Client: The target is YhbY, a ribosome assembly RNA-binding protein from Pseudomonadota, and the binder is an antibody Fv. How does the starting design sit on it?
Target sequence: MELSDSQKKHLKGLAHDLNPVVMIGQHGLKPSIMEAIDQALEHHQLIKIRISADNRDLRDEWLAKILEHVSEASVIQKIGHIVVLYQRNPKKPDMTRHSS
Starting heavy-chain and light-chain sequences: VH: QVQLKQSGAELVRPGASVKLSCKASGYTFTQQRLNWLKKRPGQGLEWIARIATGNGQTYYNENFKDKATLTAEKSSSNVYMQLSSLTSEDSAVYFCARFYWIEVEGVLQLEMVWGTGTTVTVSS VL: DIVMTQSQKFMSTSGGDRVSITCKTSQNLYSNLAWFQQKPGQSPKLLIYSASKRHTGVSDRFTGSGSGTEFIFTISYAQSEDLADYFCHQARSASWTFGAGTKLELK

Consultant: Residues are numbered sequentially along each chain. Every structure and ranking here is computed, not measured in a laboratory, so real binding remains unknown. In the starting model, heavy-chain Arg33 and Arg50 form salt bridges with the target's acidic residues, Arg33 with Asp38 and Glu72, and Arg50 with Glu72. In the third heavy-chain loop (CDR-H3), Trp101 lies against the target's Met34, Lys65 and His69, Glu103 pairs with its Lys30, and Leu108 covers Leu29, Lys30 and Pro31. Light-chain Asn32 hydrogen-bonds to the target's Glu68 and to the backbone of its Ala64. This design is the first current lead.

Client: Take Leu108, in CDR-H3. What does heavy-chain L108V do?

Consultant: The variant ranks far lower, so Leu108 stays. Leu108 touches the target's Leu29, Lys30 and Pro31, whereas the Val108 model settles on no dependable placement. Valine is smaller, so it probably covers less of that patch.

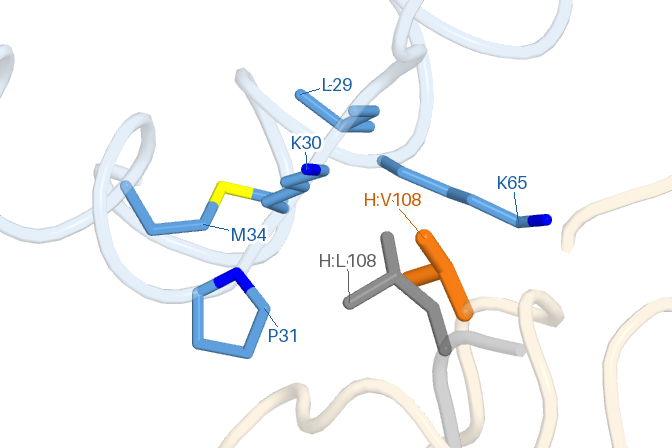
Close-up of heavy-chain L108V, with the old side chain gray, the new one orange, and the target's Leu29, Lys30 and Pro31 among the residues in blue. Throughout, dashed lines are the polar contacts of just the one model drawn; the discussion ignores those that don't recur across predictions.

Client: Next, a pair: heavy-chain G106V in CDR-H3 with light-chain N32Q in CDR-L1.

Consultant: Together they make a far poorer predicted binder, and neither is kept. Gly106 only grazes the target's Lys30, while Asn32 bonds to Glu68 and the Ala64 backbone. The new contacts can't be read reliably. Both replacements are bulkier, which may crowd the interface, but the pair doesn't show which one matters.

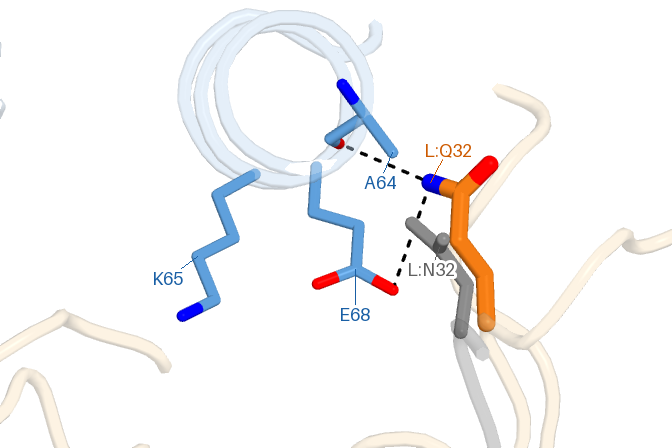
Close-up of light-chain N32Q near the target's Ala64, Lys65 and Glu68.

Client: And heavy-chain E103V/G106S, both in CDR-H3?

Consultant: This variant ranks far below the current lead, which is unchanged. Glu103 holds a salt bridge to the target's Lys30 and also touches Pro31. Valine has no charge to offer that lysine, a likely part of the loss, though G106S changes alongside it. The predicted pose is too uncertain to show more.

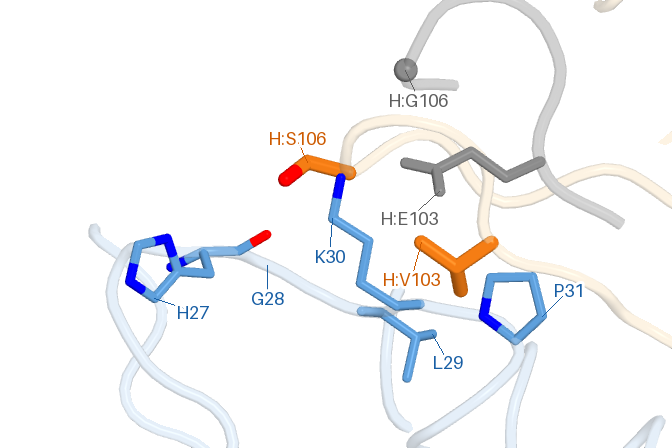
Heavy-chain E103V and G106S, with the variant laid onto the earlier design's pose, near the target's Lys30 and Pro31.

Client: What about heavy-chain R50T, in CDR-H2?

Consultant: On its own, that edit sends the ranking far lower, so Arg50 remains. Arg50 makes a salt bridge with the target's Glu72. Threonine is uncharged and cannot replace it, which is the likeliest reason, and the model finds no trustworthy arrangement for the variant.

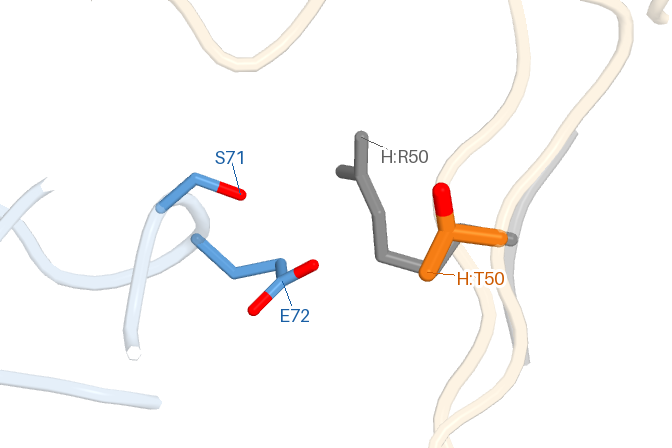
Heavy-chain R50T, with the variant laid onto the earlier design's pose, near the target's Ser71 and Glu72.

Client: Now heavy-chain G106K/L108S, in CDR-H3.

Consultant: A far poorer predicted binder, and the current lead stands. Serine is small and polar where Leu108 offers a greasy surface to the target's Leu29 and Pro31. Lysine at 106 also puts positive charge near the target's Lys30. Either could plausibly hurt, but the two are not separated, and no pose is firm enough to decide.

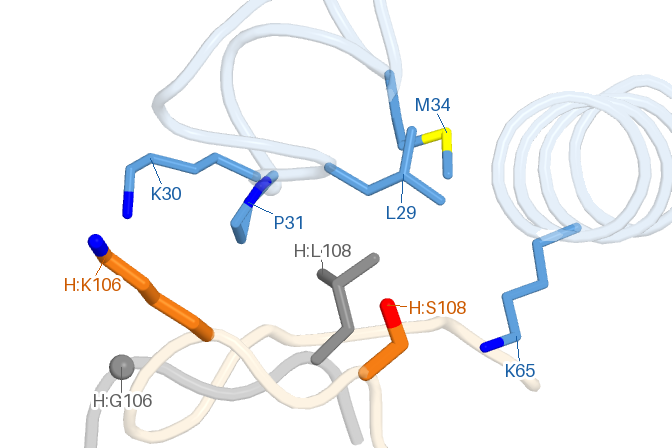
Close-up of heavy-chain G106K and L108S near the target's Leu29, Lys30 and Pro31.

Client: Light-chain A94V, in CDR-L3?

Consultant: It ranks higher, so Val94 is carried forward in a new current lead. Ala94 only brushes the target's Ser71 and Glu72, while Val94 rests properly against Glu72, probably because it is larger. There is a cost: Arg33 loses a hydrogen bond to the target's Gln87 and Asn32 loses its bond to Glu68, although Arg33 now also lies against Glu72.

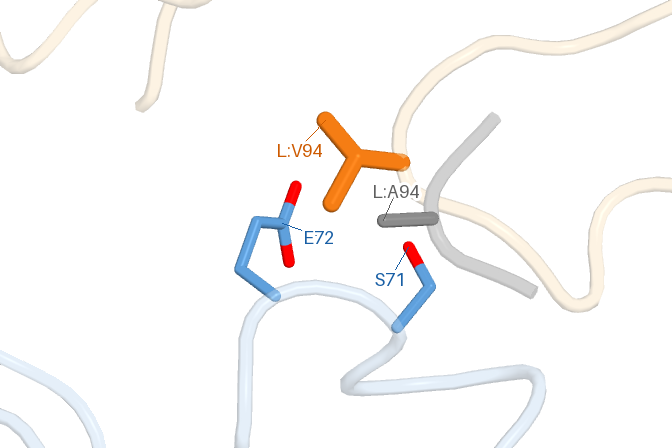
Close-up of light-chain A94V near the target's Ser71 and Glu72.

Client: With Val94 in place, what happens with heavy-chain R33H/Y59H, in CDR-H1 and CDR-H2?

Consultant: The variant ranks far lower, and the binder is modelled in a different pose. Arg33 had bridged the target's Asp38 and Glu72, and Tyr59 had rested on Glu72. Now His33 touches the target's Leu58 and bonds to Asp57 through its own backbone, while His59 has no lasting contact. Histidine is a weaker source of positive charge than arginine, which may explain part of the loss. Neither edit is kept.

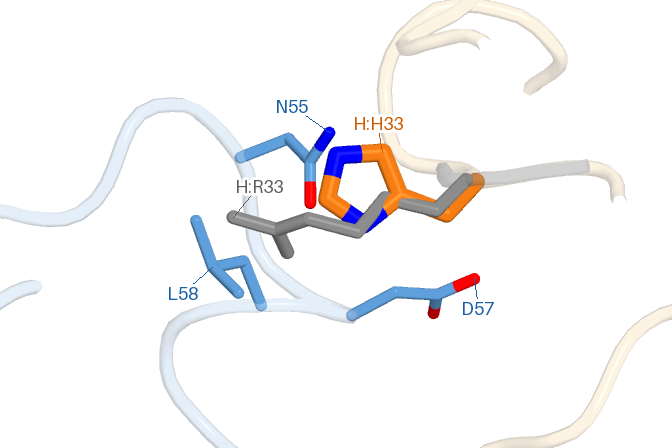
Close-up of heavy-chain R33H, with the old binder laid onto the new pose, near the target's Asn55, Asp57 and Leu58.

Client: Heavy-chain Q57T/W101I, in CDR-H2 and CDR-H3?

Consultant: Far poorer as a predicted binder, so both original residues stay. Gln57 touches the target's Pro90, and Trp101 spreads over Met34, Lys65 and His69. Isoleucine lacks tryptophan's broad aromatic surface, a plausible reason, but Q57T may contribute too. The variant's own contacts are not resolved.

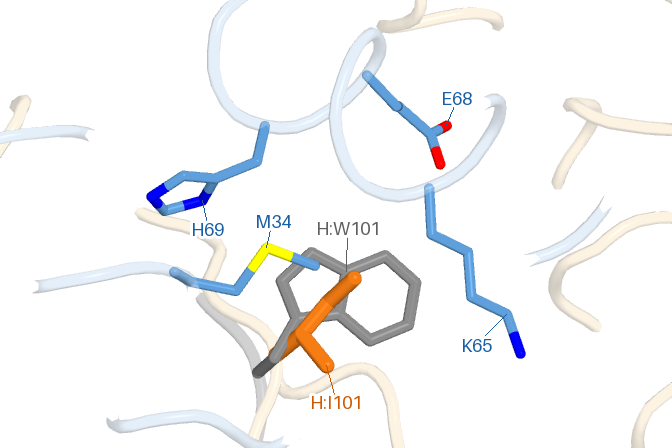
Heavy-chain W101I, with the variant laid onto the earlier design's pose, near the target's Met34, Lys65 and His69.

Client: Back at Leu108, what does heavy-chain L108G do?

Consultant: It drops the ranking by a large margin, and Leu108 stays. Glycine has no side chain to cover the target's Leu29, Lys30 and Pro31, which probably leaves that patch bare. The prediction gives no convincing pose.

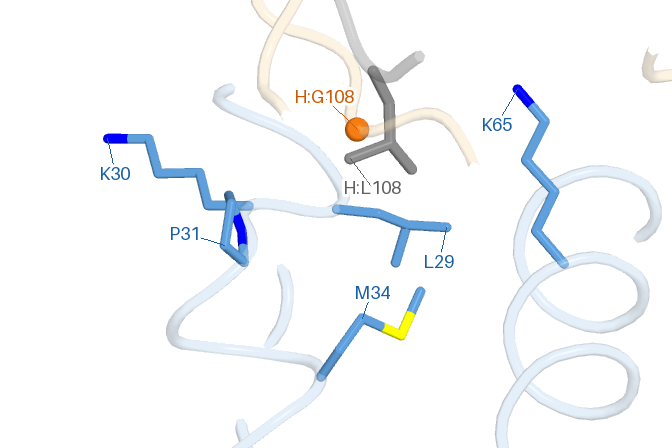
Close-up of heavy-chain L108G near the target's Leu29, Lys30 and Pro31.

Client: Heavy-chain Y59F with light-chain R92D, in CDR-H2 and CDR-L3?

Consultant: This variant ranks far lower and leaves the current lead alone. Tyr59 rests on the target's Glu72, and Arg92 touches its Leu67. R92D reverses a charge beside a target surface rich in acidic residues, which could repel, but Y59F can't be cleared. The modelled placement is unreliable.

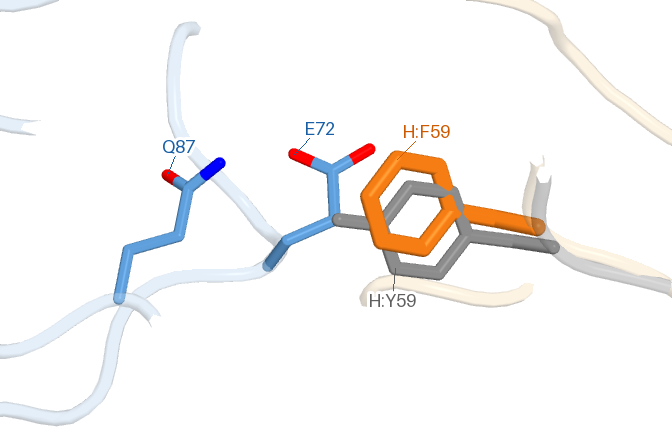
Heavy-chain Y59F, with the variant laid onto the earlier design's pose, near the target's Glu72 and Gln87.

Client: Heavy-chain R50T/N55M, both in CDR-H2?

Consultant: Again a far poorer predicted binder, with neither edit adopted. R50T removes the charge facing the target's Glu72 and is already damaging alone, so this result says little about N55M. Asn55 contacts the target's Lys91, partly through a hydrogen bond from its own backbone. What Met55 does instead is unclear.

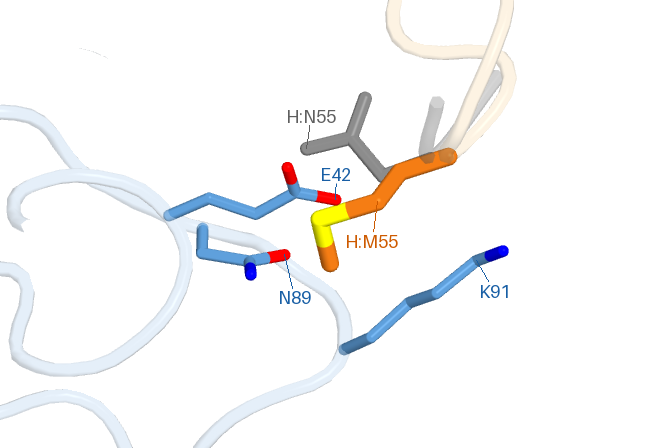
Heavy-chain N55M, with the variant laid onto the earlier design's pose, near the target's Glu42, Asn89 and Lys91.

Client: Heavy-chain N55F/Y59R, also in CDR-H2?

Consultant: The ranking falls far below the current lead, which keeps Asn55 and Tyr59. Asn55 sits at the target's Lys91 and Tyr59 at its Glu72. Arginine could in principle pair with that glutamate, yet any such gain doesn't rescue the variant. Phe55 is much bulkier than asparagine and may fit poorly, though the two effects can't be told apart.

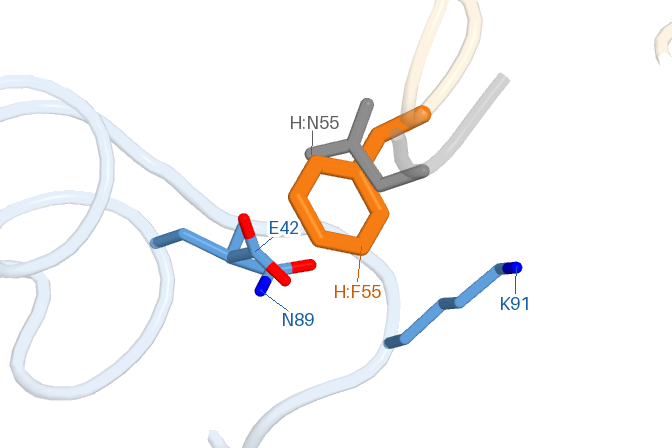
Close-up of heavy-chain N55F near the target's Glu42, Asn89 and Lys91.

Client: Heavy-chain W101F/E103D, in CDR-H3?

Consultant: Far lower in the ranking, even though both edits are conservative. Trp101 covers the target's Met34, Lys65 and His69, and Glu103 pairs with Lys30. Phenylalanine stays aromatic and aspartate stays negative, but both are smaller, so reach or coverage may be lost. Which edit weighs more is unknown, and both are dropped.

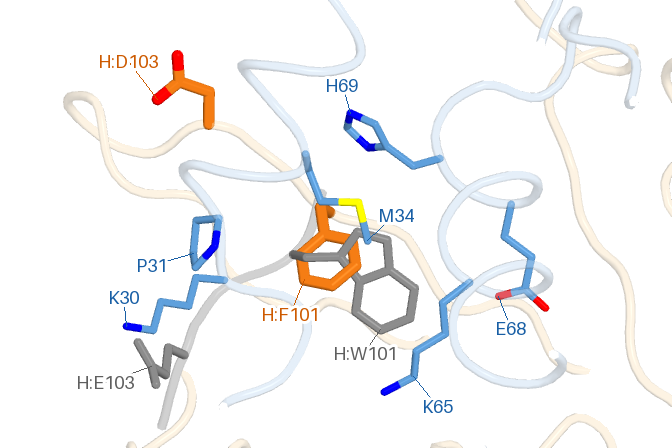
Close-up of heavy-chain W101F and E103D near the target's Lys30, Pro31, Met34 and Lys65.

Client: Light-chain Y30L, in CDR-L1?

Consultant: It ranks level with the current lead, so Tyr30 is retained. Tyr30 has no lasting contact with the target, and Leu30 merely grazes Ala64. With so little touching before or after, a neutral result is unsurprising.

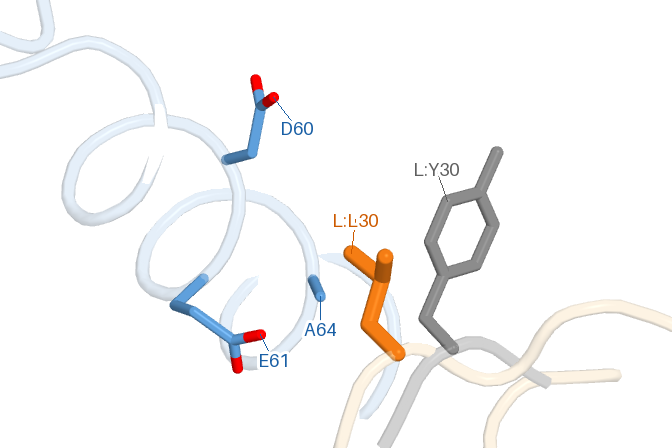
Close-up of light-chain Y30L near the target's Asp60, Glu61 and Ala64.

Client: Heavy-chain Y59F with light-chain N32L?

Consultant: A far poorer predicted binder, so neither is carried forward. Phe59 still rests on the target's Glu72, and Leu32 touches Ala64 and Glu68. What disappears is Asn32's hydrogen bond to the Ala64 backbone, which leucine's nonpolar side chain cannot make. That may matter, but the surviving contacts don't fully explain so large a drop.

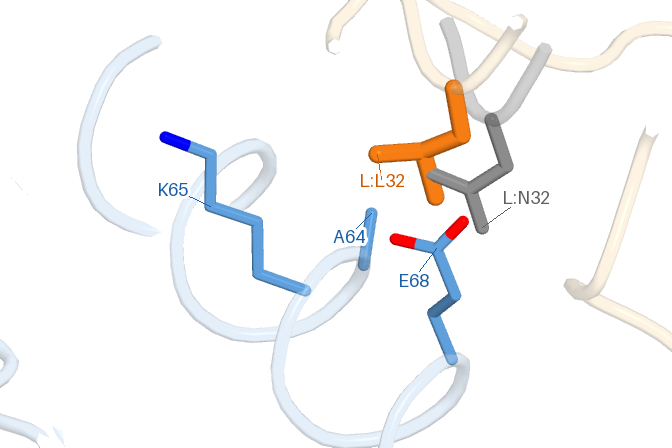
Close-up of light-chain N32L near the target's Ala64, Lys65 and Glu68.

Client: Heavy-chain R50P/Y59F, in CDR-H2?

Consultant: The variant ranks far lower, and the current lead holds. Proline, like threonine, has no charge for the target's Glu72, so losing the Arg50 salt bridge is a likely factor. Y59F comes along with it, and its share is unknown. No believable pose emerges.

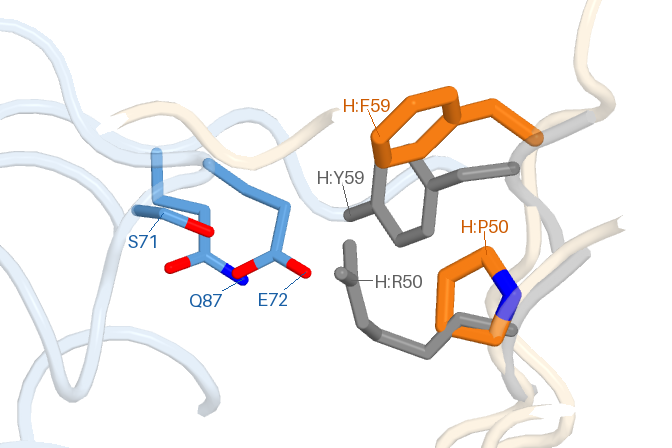
Heavy-chain R50P and Y59F, with the variant laid onto the earlier design's pose, near the target's Ser71, Glu72 and Gln87.

Client: Light-chain Y30S, in CDR-L1?

Consultant: It is a better predicted binder, and Ser30 joins Val94 in the current lead. Ser30 itself only skims the target's Ala64, so its own contact doesn't explain the gain. Elsewhere, heavy-chain Tyr59 gains a hydrogen bond to the target's Gln87, while Asn55 no longer rests on Lys91.

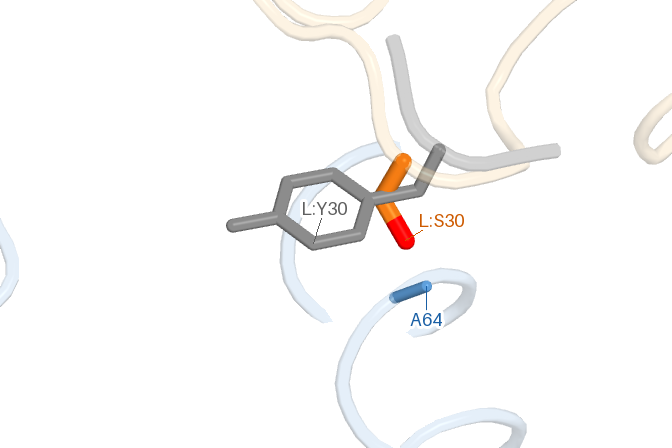
Close-up of light-chain Y30S near the target's Ala64.

Client: Heavy-chain F99R with light-chain N32S, in CDR-H3 and CDR-L1?

Consultant: The pair ranks higher, and both edits are kept. Phe99 had rested on the target's Glu68, and Arg99 forms a salt bridge with it, a sensible match of opposite charges. Ser32 gives up the bond to the Ala64 backbone but makes one to Glu68. Trp101 also shifts, losing His69 while gaining contact with Glu68 and a hydrogen bond to the Lys65 backbone. The gain belongs to the pair, since neither edit is seen alone.

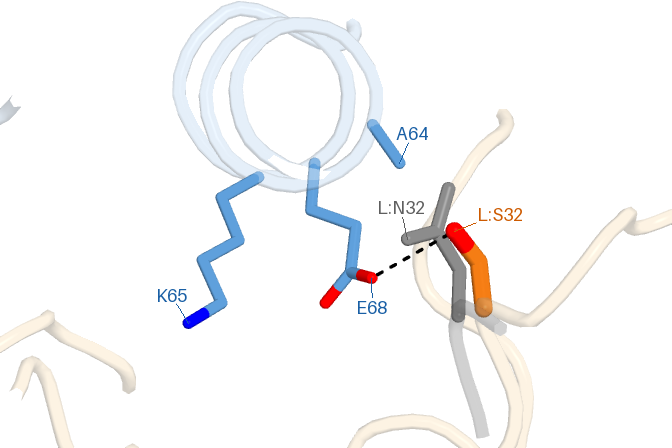
Close-up of light-chain N32S near the target's Ala64, Lys65 and Glu68.

Client: Which design finishes best, and what does it contain?

Consultant: This last variant does. It carries heavy-chain F99R and light-chain Y30S/N32S/A94V, and it ranks far higher than the starting design.
Final heavy-chain and light-chain sequences: VH: QVQLKQSGAELVRPGASVKLSCKASGYTFTQQRLNWLKKRPGQGLEWIARIATGNGQTYYNENFKDKATLTAEKSSSNVYMQLSSLTSEDSAVYFCARRYWIEVEGVLQLEMVWGTGTTVTVSS VL: DIVMTQSQKFMSTSGGDRVSITCKTSQNLSSSLAWFQQKPGQSPKLLIYSASKRHTGVSDRFTGSGSGTEFIFTISYAQSEDLADYFCHQARSVSWTFGAGTKLELK

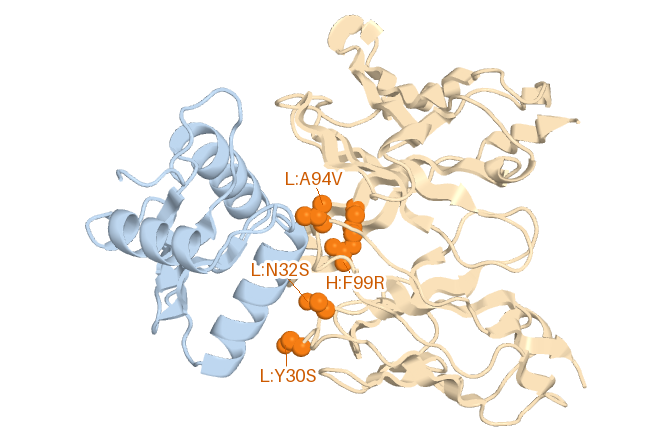
The whole final complex, with the target pale blue, the binder pale orange, and the side chains that differ from the start shown as orange spheres.

Client: So what does this target want from a binder?

Consultant: The predictions favor positive charge against its acidic residues. Heavy-chain Arg50 facing Glu72 is the clearest case, because R50T fails alone. Arg33, facing Asp38 and Glu72, and Arg99, facing Glu68, fit the same pattern, but were only changed alongside other edits. At the target's Lys30, the predictions favor a negative side chain, with glutamate at 103 the safest choice, though its edits were also paired.

Heavy-chain 108 needs a greasy side chain as large as leucine: valine and glycine each fail alone, and serine fails in a pair. Position 101 seems to want tryptophan's full breadth, and Tyr59, Asn55 and Gly106 are best left alone, but no edit at these four was tested singly.

On the light chain, valine at 94 is favored over alanine. Position 30 tolerates leucine and prefers serine, for reasons the contacts don't reveal. At 32, a small polar residue looks suitable, since serine appears in a winning pair while glutamine and leucine appear in losing ones. Above all, avoid removing charges that face an opposite charge, or shrinking the side chains that cover the target's Leu29–Met34 stretch.